# Nanobody mutations at the surface of a response regulator

The surface covered by this nanobody consists of two helical stretches and the loops that follow them, in a response regulator transcription factor from the Bacteroidota/Chlorobiota group. It mixes hydrophobic side chains with polar and charged ones.

Target sequence: MKILLAEDDALTTQSLTYFLKAKNYEILHAKDGEAALRFLKTDVFDLIITDLNMPKIGGMELIHIIRNDLGLETPVIVLTASGIEQTELDAFAMGASEFISKPFSPSVLNTRIQRLVPIS

Starting binder sequence: QVQLVESGGGVVQAGGSLRLSCAASGSSISGNAMAWYRQAPGNVRRLVAAITAKGKVKNYEDSVRGRFTISRDNAENTVSLQMNSLKPEDTAIYYCNVYLLDYKTGTISTSWGQGTQVTVSS

In silico complex, binder last:
């Protein structure tokens, strides 16, 4: 499984990358939405994990580009800060697949990934 | 400027079906994600279903999954909501919504219709 991780926070990136690599997943990390878009134009991913608050291209705009401009159906998990229900509803309407709160639970994250991307 | 007009609401008995339609005018909606929201009396407006511009990804609120189907016809500039197996809890004003991206600022704004009443009697 190849995963795009779009996250600008180093501690969150380190935690997610460590967990996902322990599951034997391939991870490409993008520090902002502009880097994420460049990866999406050159590589194929099974899953996208994105924060909404990123430099240059934010997560909401990234979801729009993924779904409308690129026309991709790749599952998208949004990393959320707690408690902003309307932002989650907007992301869901734009085509997000699932949400994970920060700080994340490894067992919840794994369950959400397996539900979105069936094991081949 | 896009204007949205909902239609197809009405009164139906529990277990029945309705099809809502949202006609857009003033501009094409083919490049935009579209959604249906609903607002029951005394409650906040909440998302029911959404569809991406190309129609490839559809998302549903859990309580309507398997009963409601969102669709779009970009040639007719319309979005529809097929509502089957209706329940009294589905009684609400249903609103059509379009998500507009401002490429200059990267911001998302929305435009709303006036709503159509759906009433499900037991």
């Amino acid at each position: 499984m190849k995963i795009l991780l779009a996250e600008d926070d180093a501690l969150t990136t380190q935690s997610l990358t460590y967990f996902l690599k322990a599951k034997n997943y391939e991870i490409l990390h993008a520090k902002d939405g502009e880097a994420a878009l460049r990866f999406l134009k050159t590589d194929v991913f099974d899953l996208i994990i994105t924060d909404l608050n990123m430099p240059k291209i934010g997560g909401m705009e990234l979801i729009h580009i993924i779904r409308n401009d690129l026309g991709l159906e790749t599952p998208v998990i949004v990393l959320t800060a707690s408690g902003i229900e309307q932002t989650e509803l907007d992301a869901f309407a734009m085509g997000a697949s699932e949400f994970i709160s920060k700080p994340f639970s490894p067992s919840v994250l794994n369950t959400r990934i397996q539900r979105l991307v069936p094991i081949s | 400027q896009v204007q949205l007009v909902e239609s197809g609401g009405g009164v139906v008995q529990a277990g029945g079906s309705l099809r809502l339609s949202c006609a857009a005018s003033g501009s094409s909606i083919s490049g935009n994600a579209m959604a249906w929201y609903r607002q029951a009396p005394g409650n906040v407006r909440r998302l029911v279903a959404a569809i991406t511009a190309k129609g490839k990804v559809k998302n549903y609120e859990d309580s309507v999954r398997g009963r409601f189907t969102i669709s779009r016809d970009n040639a007719e500039n319309t979005v529809s909501l097929q509502m089957n197996s209706l329940k009294p809890e589905d009684t609400a004003i249903y609103y059509c919504n379009v998500y507009l991206l401002d490429y200059k600022t990267g911001t998302i704004s929305t435009s709303w219709g006036q709503g159509t009443q759906v009433t499900v009697s037991s």

Numbering is sequential along each chain and follows no antibody scheme. The binder's CDR3 lies over the target's helical residues Met60, Glu61, His64, Asp69 and Asp90, while CDR2 reaches from Arg67 and Asn68 to the loop at Gly71 and Glu73. CDR1 and the framework meet the helix bearing Leu89, Phe92 and Met94.

No experimental measurement underlies these structures or binding outcomes; all are computed. Each trial mutates the best binder so far, called the current lead, and is compared with it.

## Trial 1: Ile108→Tyr

Given Ile108→Tyr in CDR3, predicted binding to the target rises. The isoleucine rests against the target's Met60. Tyrosine keeps that contact and extends to Asp90, with which it forms a hydrogen bond. A hydrophobic ring tipped with a hydroxyl plausibly suits a site where a methionine neighbours a carboxylate. This variant becomes the current lead.

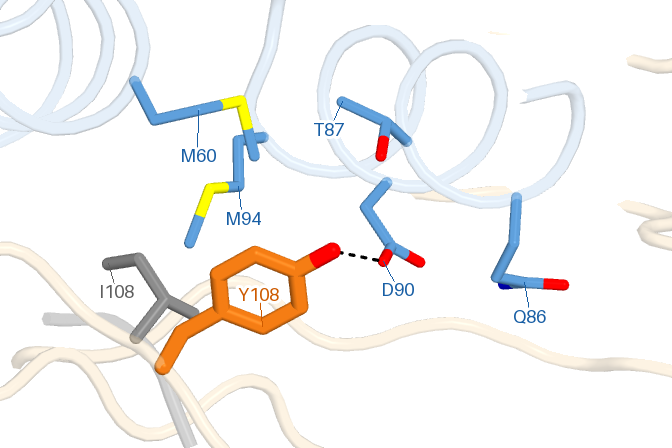
Ile108→Tyr near Met60, Asp90 and Met94, with the old side chain in gray, the new one in orange and target residues in blue. Each close-up shows one of several predicted models, with close polar atoms joined by dashes; a bond that most other predictions lack is treated as absent in the text.

## Trial 2: Gly31→Val and Tyr103→Arg

Gly31→Val in CDR1 and Tyr103→Arg in CDR3, evaluated together, hurt predicted binding. Position 31 only grazes the target's His64 and Asn68, as either glycine or valine. Tyr103 lies against His64 and hydrogen-bonds to it and to Asp69, whereas arginine offers just a salt bridge to Asp69. Losing the His64 contact is a likely cost, but this trial cannot separate the mutations. Neither is kept.

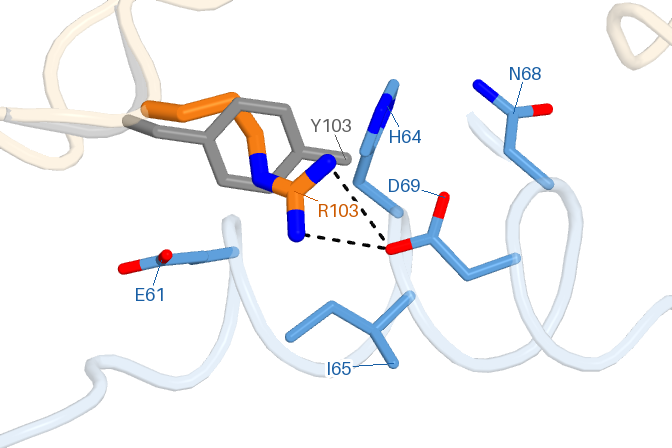
Tyr103→Arg beside the target's His64, Asn68 and Asp69.

## Trial 3: Ser30→Gly

With Ser30→Gly in CDR1, the binder is expected to bind about as tightly. The serine has no consistent contact with the target, and glycine merely brushes Asn68. This peripheral side chain appears to contribute little, and the current lead stays as it is.

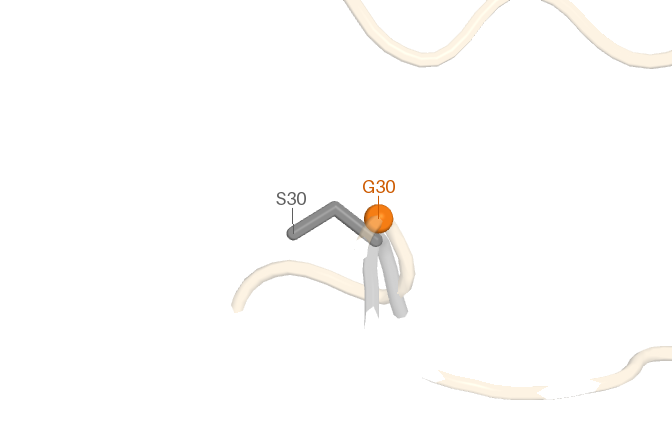
Ser30→Gly, with no target residue close enough to be drawn.

## Trial 4: Ile51→Gln

Predicted binding drops with Ile51→Gln in CDR2. Isoleucine makes only marginal contact with the target's Ala93, and glutamine makes no lasting contact, so the interface hardly explains the result. Position 51 commonly faces into the nanobody fold, where a polar amide might support CDR2 less well. Isoleucine is retained.

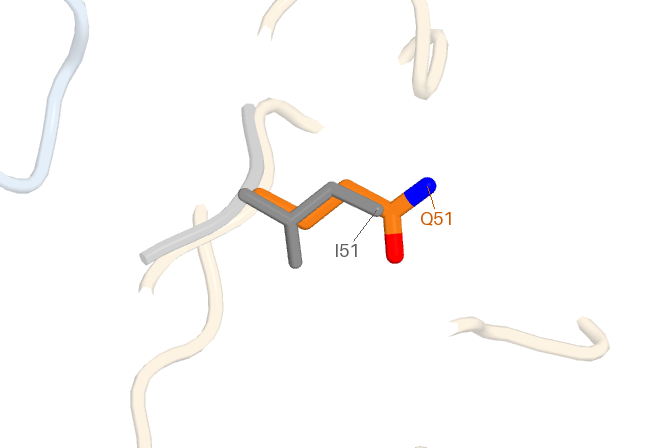
Ile51→Gln, with no target residue within drawing range.

## Trial 5: Leu101→His

Evaluation of Leu101→His in CDR3 indicates that it helps predicted binding. Both side chains sit against the target's Glu61 and His64, and a hydrogen bond appears elsewhere, between binder Tyr37 and target Gln86. The unchanged local contacts do not establish a cause, although an imidazole may suit these polar neighbours better than a hydrocarbon does. His101 joins Tyr108 in the current lead.

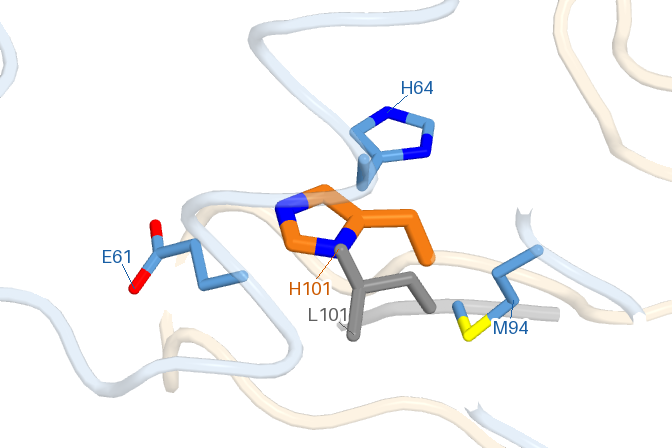
Leu101→His near the target's Glu61, His64 and Met94.

## Trial 6: Tyr103→His and Gly106→Lys

With Tyr103→His and Gly106→Lys, both in CDR3, the binder is expected to bind much less tightly. His103 gives up the tyrosine's interactions with the target's His64 and Asp69 and only skims Glu61. Lys106 replaces the glycine's faint contact with Glu61 by a hydrogen bond to the backbone of the target's Lys56.

Elsewhere, binder Tyr37 and Tyr99 lose their hydrogen bonds to target Gln86 and Asp90, respectively, and binder Ala53 no longer nestles against target Asn68. A shorter ring at 103, or the loss of a flexible glycine, could unsettle the loop, but their shares cannot be assigned. Both mutations are discarded.

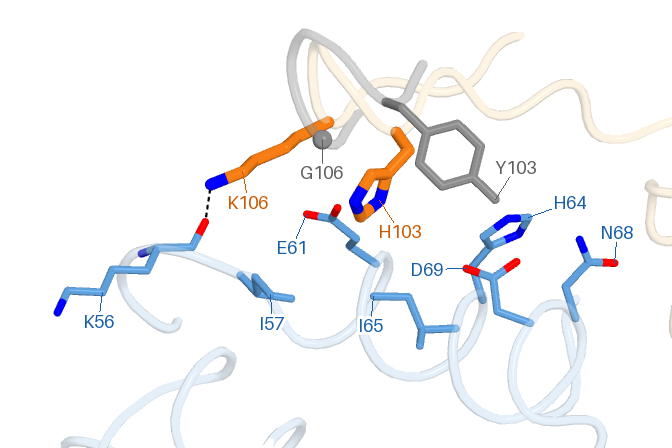
Tyr103→His and Gly106→Lys near the target's Lys56, Glu61, His64 and Asp69.

## Trial 7: Tyr103→Arg

Given Tyr103→Arg alone, computed binding falls. Arginine again forms a salt bridge with the target's Asp69 while abandoning His64. The substitution is thus unfavorable even without Val31, which suggests that charge pairing cannot replace a ring that both covers His64 and presents a well-placed hydroxyl. Tyr103 remains.

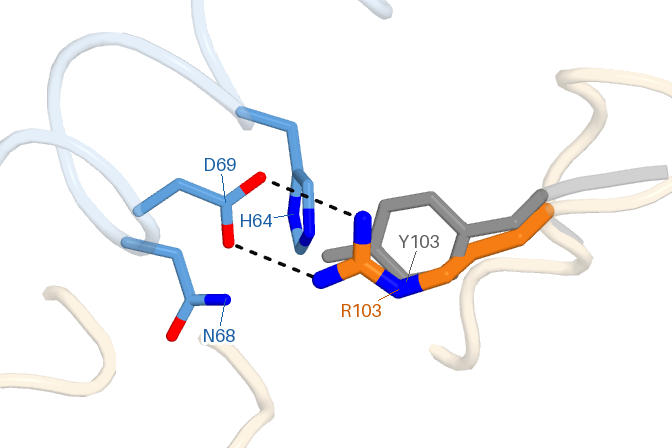
Tyr103→Arg beside the target's His64, Asn68 and Asp69.

## Trial 8: Ala33→Thr and Thr52→Ser

Ala33→Thr in CDR1 and Thr52→Ser in CDR2, assessed as a pair, improve predicted binding. Position 33 exchanges a nonpolar contact with the target's Met94 for a hydrogen bond to Asn68. Position 52 draws back from Arg67, leaving serine in only light contact with Arg67 and Asn68, and the bond from binder Tyr37 to target Gln86 disappears.

The new hydroxyl at 33 is a natural partner for an asparagine amide, and serine may relieve crowding nearby, but neither mutation is isolated. Both enter the current lead.

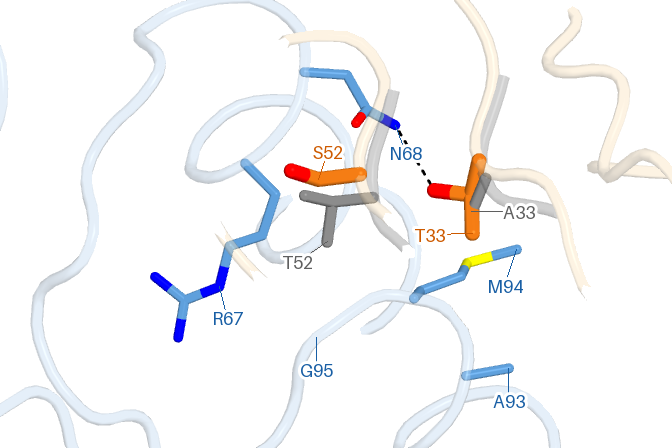
Ala33→Thr and Thr52→Ser near the target's Arg67, Asn68 and Met94.

## Trial 9: Tyr103→Ala

With Tyr103→Ala, the binder is expected to bind less tightly. Truncation removes the packing and hydrogen bonds with the target's His64 and Asp69, leaving a glancing contact with Glu61. Binder Tyr108 also leaves Asp90, instead contacting Glu61 and hydrogen-bonding to the Met60 backbone, while binder Thr33 meets Met94. These gains apparently fail to compensate. Like arginine and histidine, alanine does not reproduce the tyrosine's bridge between His64 and Asp69, and it is not kept.

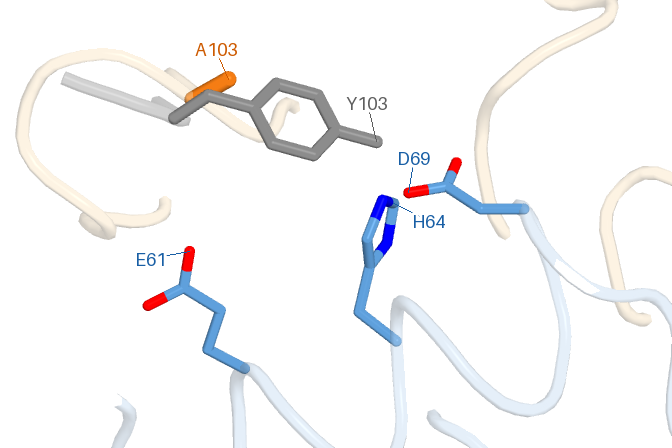
Tyr103→Ala near the target's Glu61, His64 and Asp69.

## Trial 10: Ser52→His

Predicted binding drops sharply with Ser52→His. Where serine scarcely reaches the target's Arg67 and Asn68, histidine presses against Arg67 and Met94 and hydrogen-bonds to the Met94 backbone. However, the binder shifts on the target. Its Lys56 loses a hydrogen bond to the Gly71 backbone, and its Tyr99 separates from Asp90. The ring is probably too bulky for this gap, gaining local contacts at the expense of the wider fit. Ser52 stays.

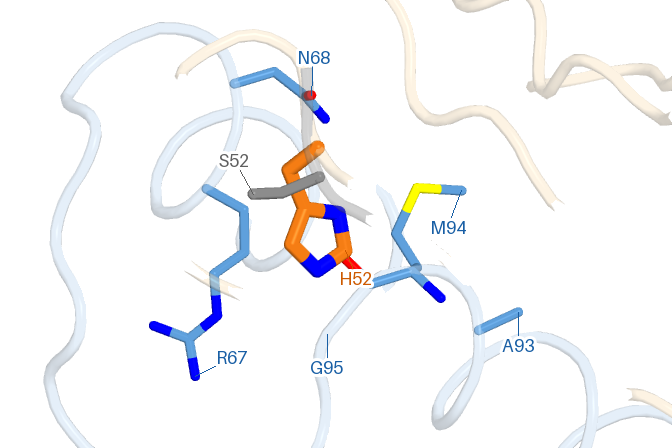
Ser52→His among the target's Arg67, Asn68, Met94 and Gly95.

## Trial 11: His101→Leu

The reversion His101→Leu hurts binding in the prediction. In the current lead, histidine hydrogen-bonds to the target's Glu61 as well as lying against Glu61 and His64, and leucine preserves only the packing. Binder Tyr99 also loses its hydrogen bond to Asp90, although binder Thr33 gains contact with Met94. Together with trial 5, this suggests that the acidic neighbour favors a hydrogen-bond donor at 101. Histidine is retained.

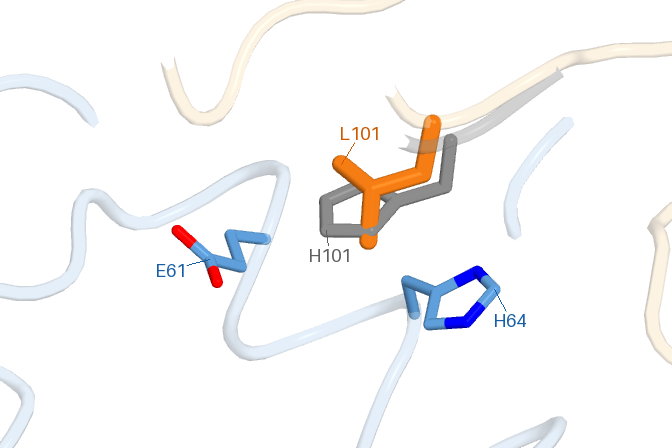
His101→Leu beside the target's Glu61 and His64.

## Trial 12: Tyr99→Leu

With Tyr99→Leu in CDR3, weaker binding is expected. Tyrosine spans the target's Asp90, Ala93 and Met94 and hydrogen-bonds to Asp90, whereas leucine reaches only Ala93. Binder Tyr103 gains contact with Glu61 but loses its hydrogen bond to Asp69, and binder Tyr108 loses its bond to Asp90. Tyr99 may therefore help position the other CDR3 tyrosines as well as covering the helix. The current lead is unchanged.

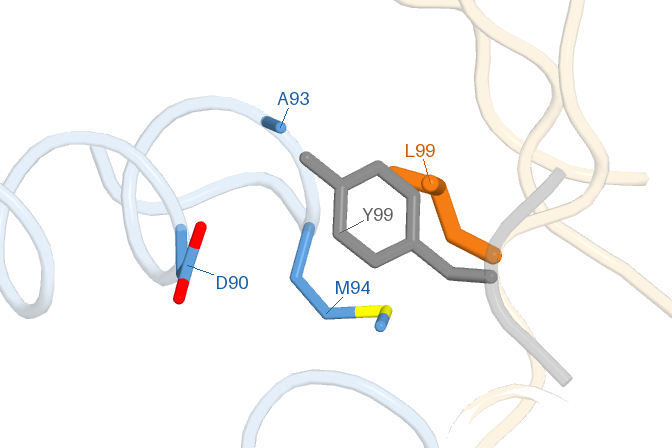
Tyr99→Leu against the target's Asp90, Ala93 and Met94.

## Trial 13: Gly31→Thr and Ser52→Pro

Given Gly31→Thr and Ser52→Pro, modelled binding declines. Position 31 remains at the fringe of the target's His64 and Asn68, while proline settles more closely against Arg67 than serine does. Target Asn68 also gains a backbone hydrogen bond from binder Thr33 and a contact with binder Lys54. These additions do not explain the decline. Either substitution could restrict its loop's backbone unfavorably, and neither is carried forward.

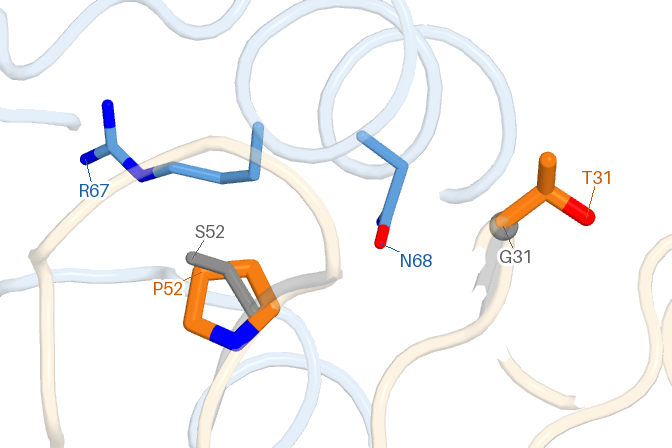
Gly31→Thr and Ser52→Pro near the target's Arg67 and Asn68.

## Trial 14: Val57→Asn and Tyr108→Asn

Val57→Asn in CDR2 and Tyr108→Asn in CDR3, evaluated together, greatly hurt predicted binding. Asn57 keeps the valine's contact with the target's Arg67 but loses Glu73. Asn108 only grazes Met60, whereas tyrosine covers Met60, Asp90 and Met94 and hydrogen-bonds to Asp90. Binder Lys56 also loses its bond to the Gly71 backbone.

New contacts from binder Thr33, Ser52 and Tyr103, to Met94, Arg67 and Glu61 respectively, appear insufficient to offset this. The loss at 108 is consistent with trial 1, but Asn57 may also contribute. Both mutations are dropped.

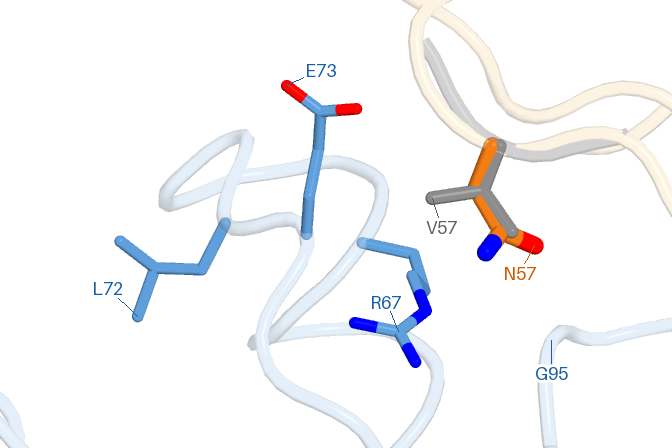
Val57→Asn near the target's Arg67, Leu72, Glu73 and Gly95.

## Trial 15: Lys56→Arg

With Lys56→Arg in CDR2, the binder is expected to bind with much the same strength. Both residues hydrogen-bond to the backbone of the target's Gly71 and lie alongside Glu73. Either long, positively charged side chain seems to serve here, and the current lead keeps lysine.

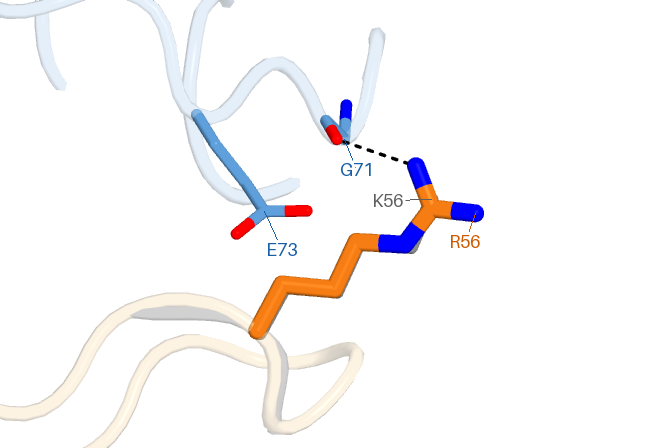
Lys56→Arg beside the target's Gly71 and Glu73.

## The resulting binder

The best design is that of trial 8, carrying Ala33→Thr, Thr52→Ser, Leu101→His and Ile108→Tyr. It is predicted to bind far better than the starting binder, and its interface is modelled with confidence.

Final binder sequence: QVQLVESGGGVVQAGGSLRLSCAASGSSISGNTMAWYRQAPGNVRRLVAAISAKGKVKNYEDSVRGRFTISRDNAENTVSLQMNSLKPEDTAIYYCNVYLHDYKTGTYSTSWGQGTQVTVSS

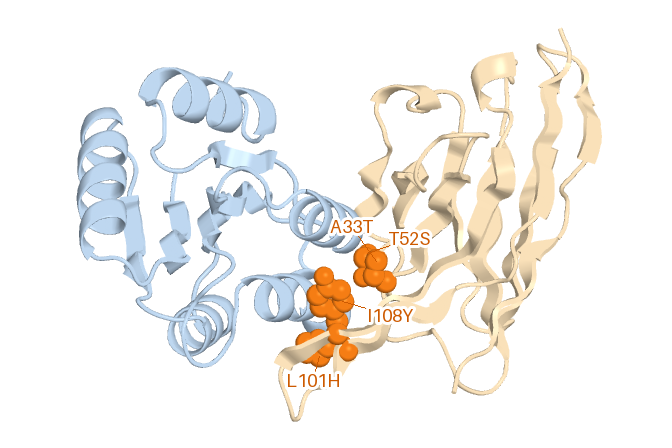
The whole final complex, with the target in pale blue, the binder in pale orange and side chains that differ from the start as orange spheres.

## What the predictions favor at this surface

The predictions favor CDR3 side chains that combine a ring with a hydrogen-bonding group. Binder Tyr99 and Tyr108 converge on the target's Asp90 while covering Met60, Ala93 and Met94 between them. Binder Tyr103 bridges His64 and Asp69, and His101 pairs with Glu61.

Near the target's Arg67 and Asn68, the favored combination is small and polar, with threonine at binder position 33 and serine at 52. Lysine or arginine at 56 suits the Gly71 loop. Binder Val57 supplies packing against Arg67 and Glu73, although it is varied only in a pair. Binder Leu47, Ala50, Ala53, Lys54 and Asn59 complete the interface but remain untested.

The predictions argue against replacing the CDR3 tyrosines with smaller residues, trading Tyr103 for a salt bridge, placing a bulky ring at 52 or exchanging Ile51 for a polar amide. An added contact is a poor guide when it costs the hydrogen bonds already holding the binder across the helices and loop.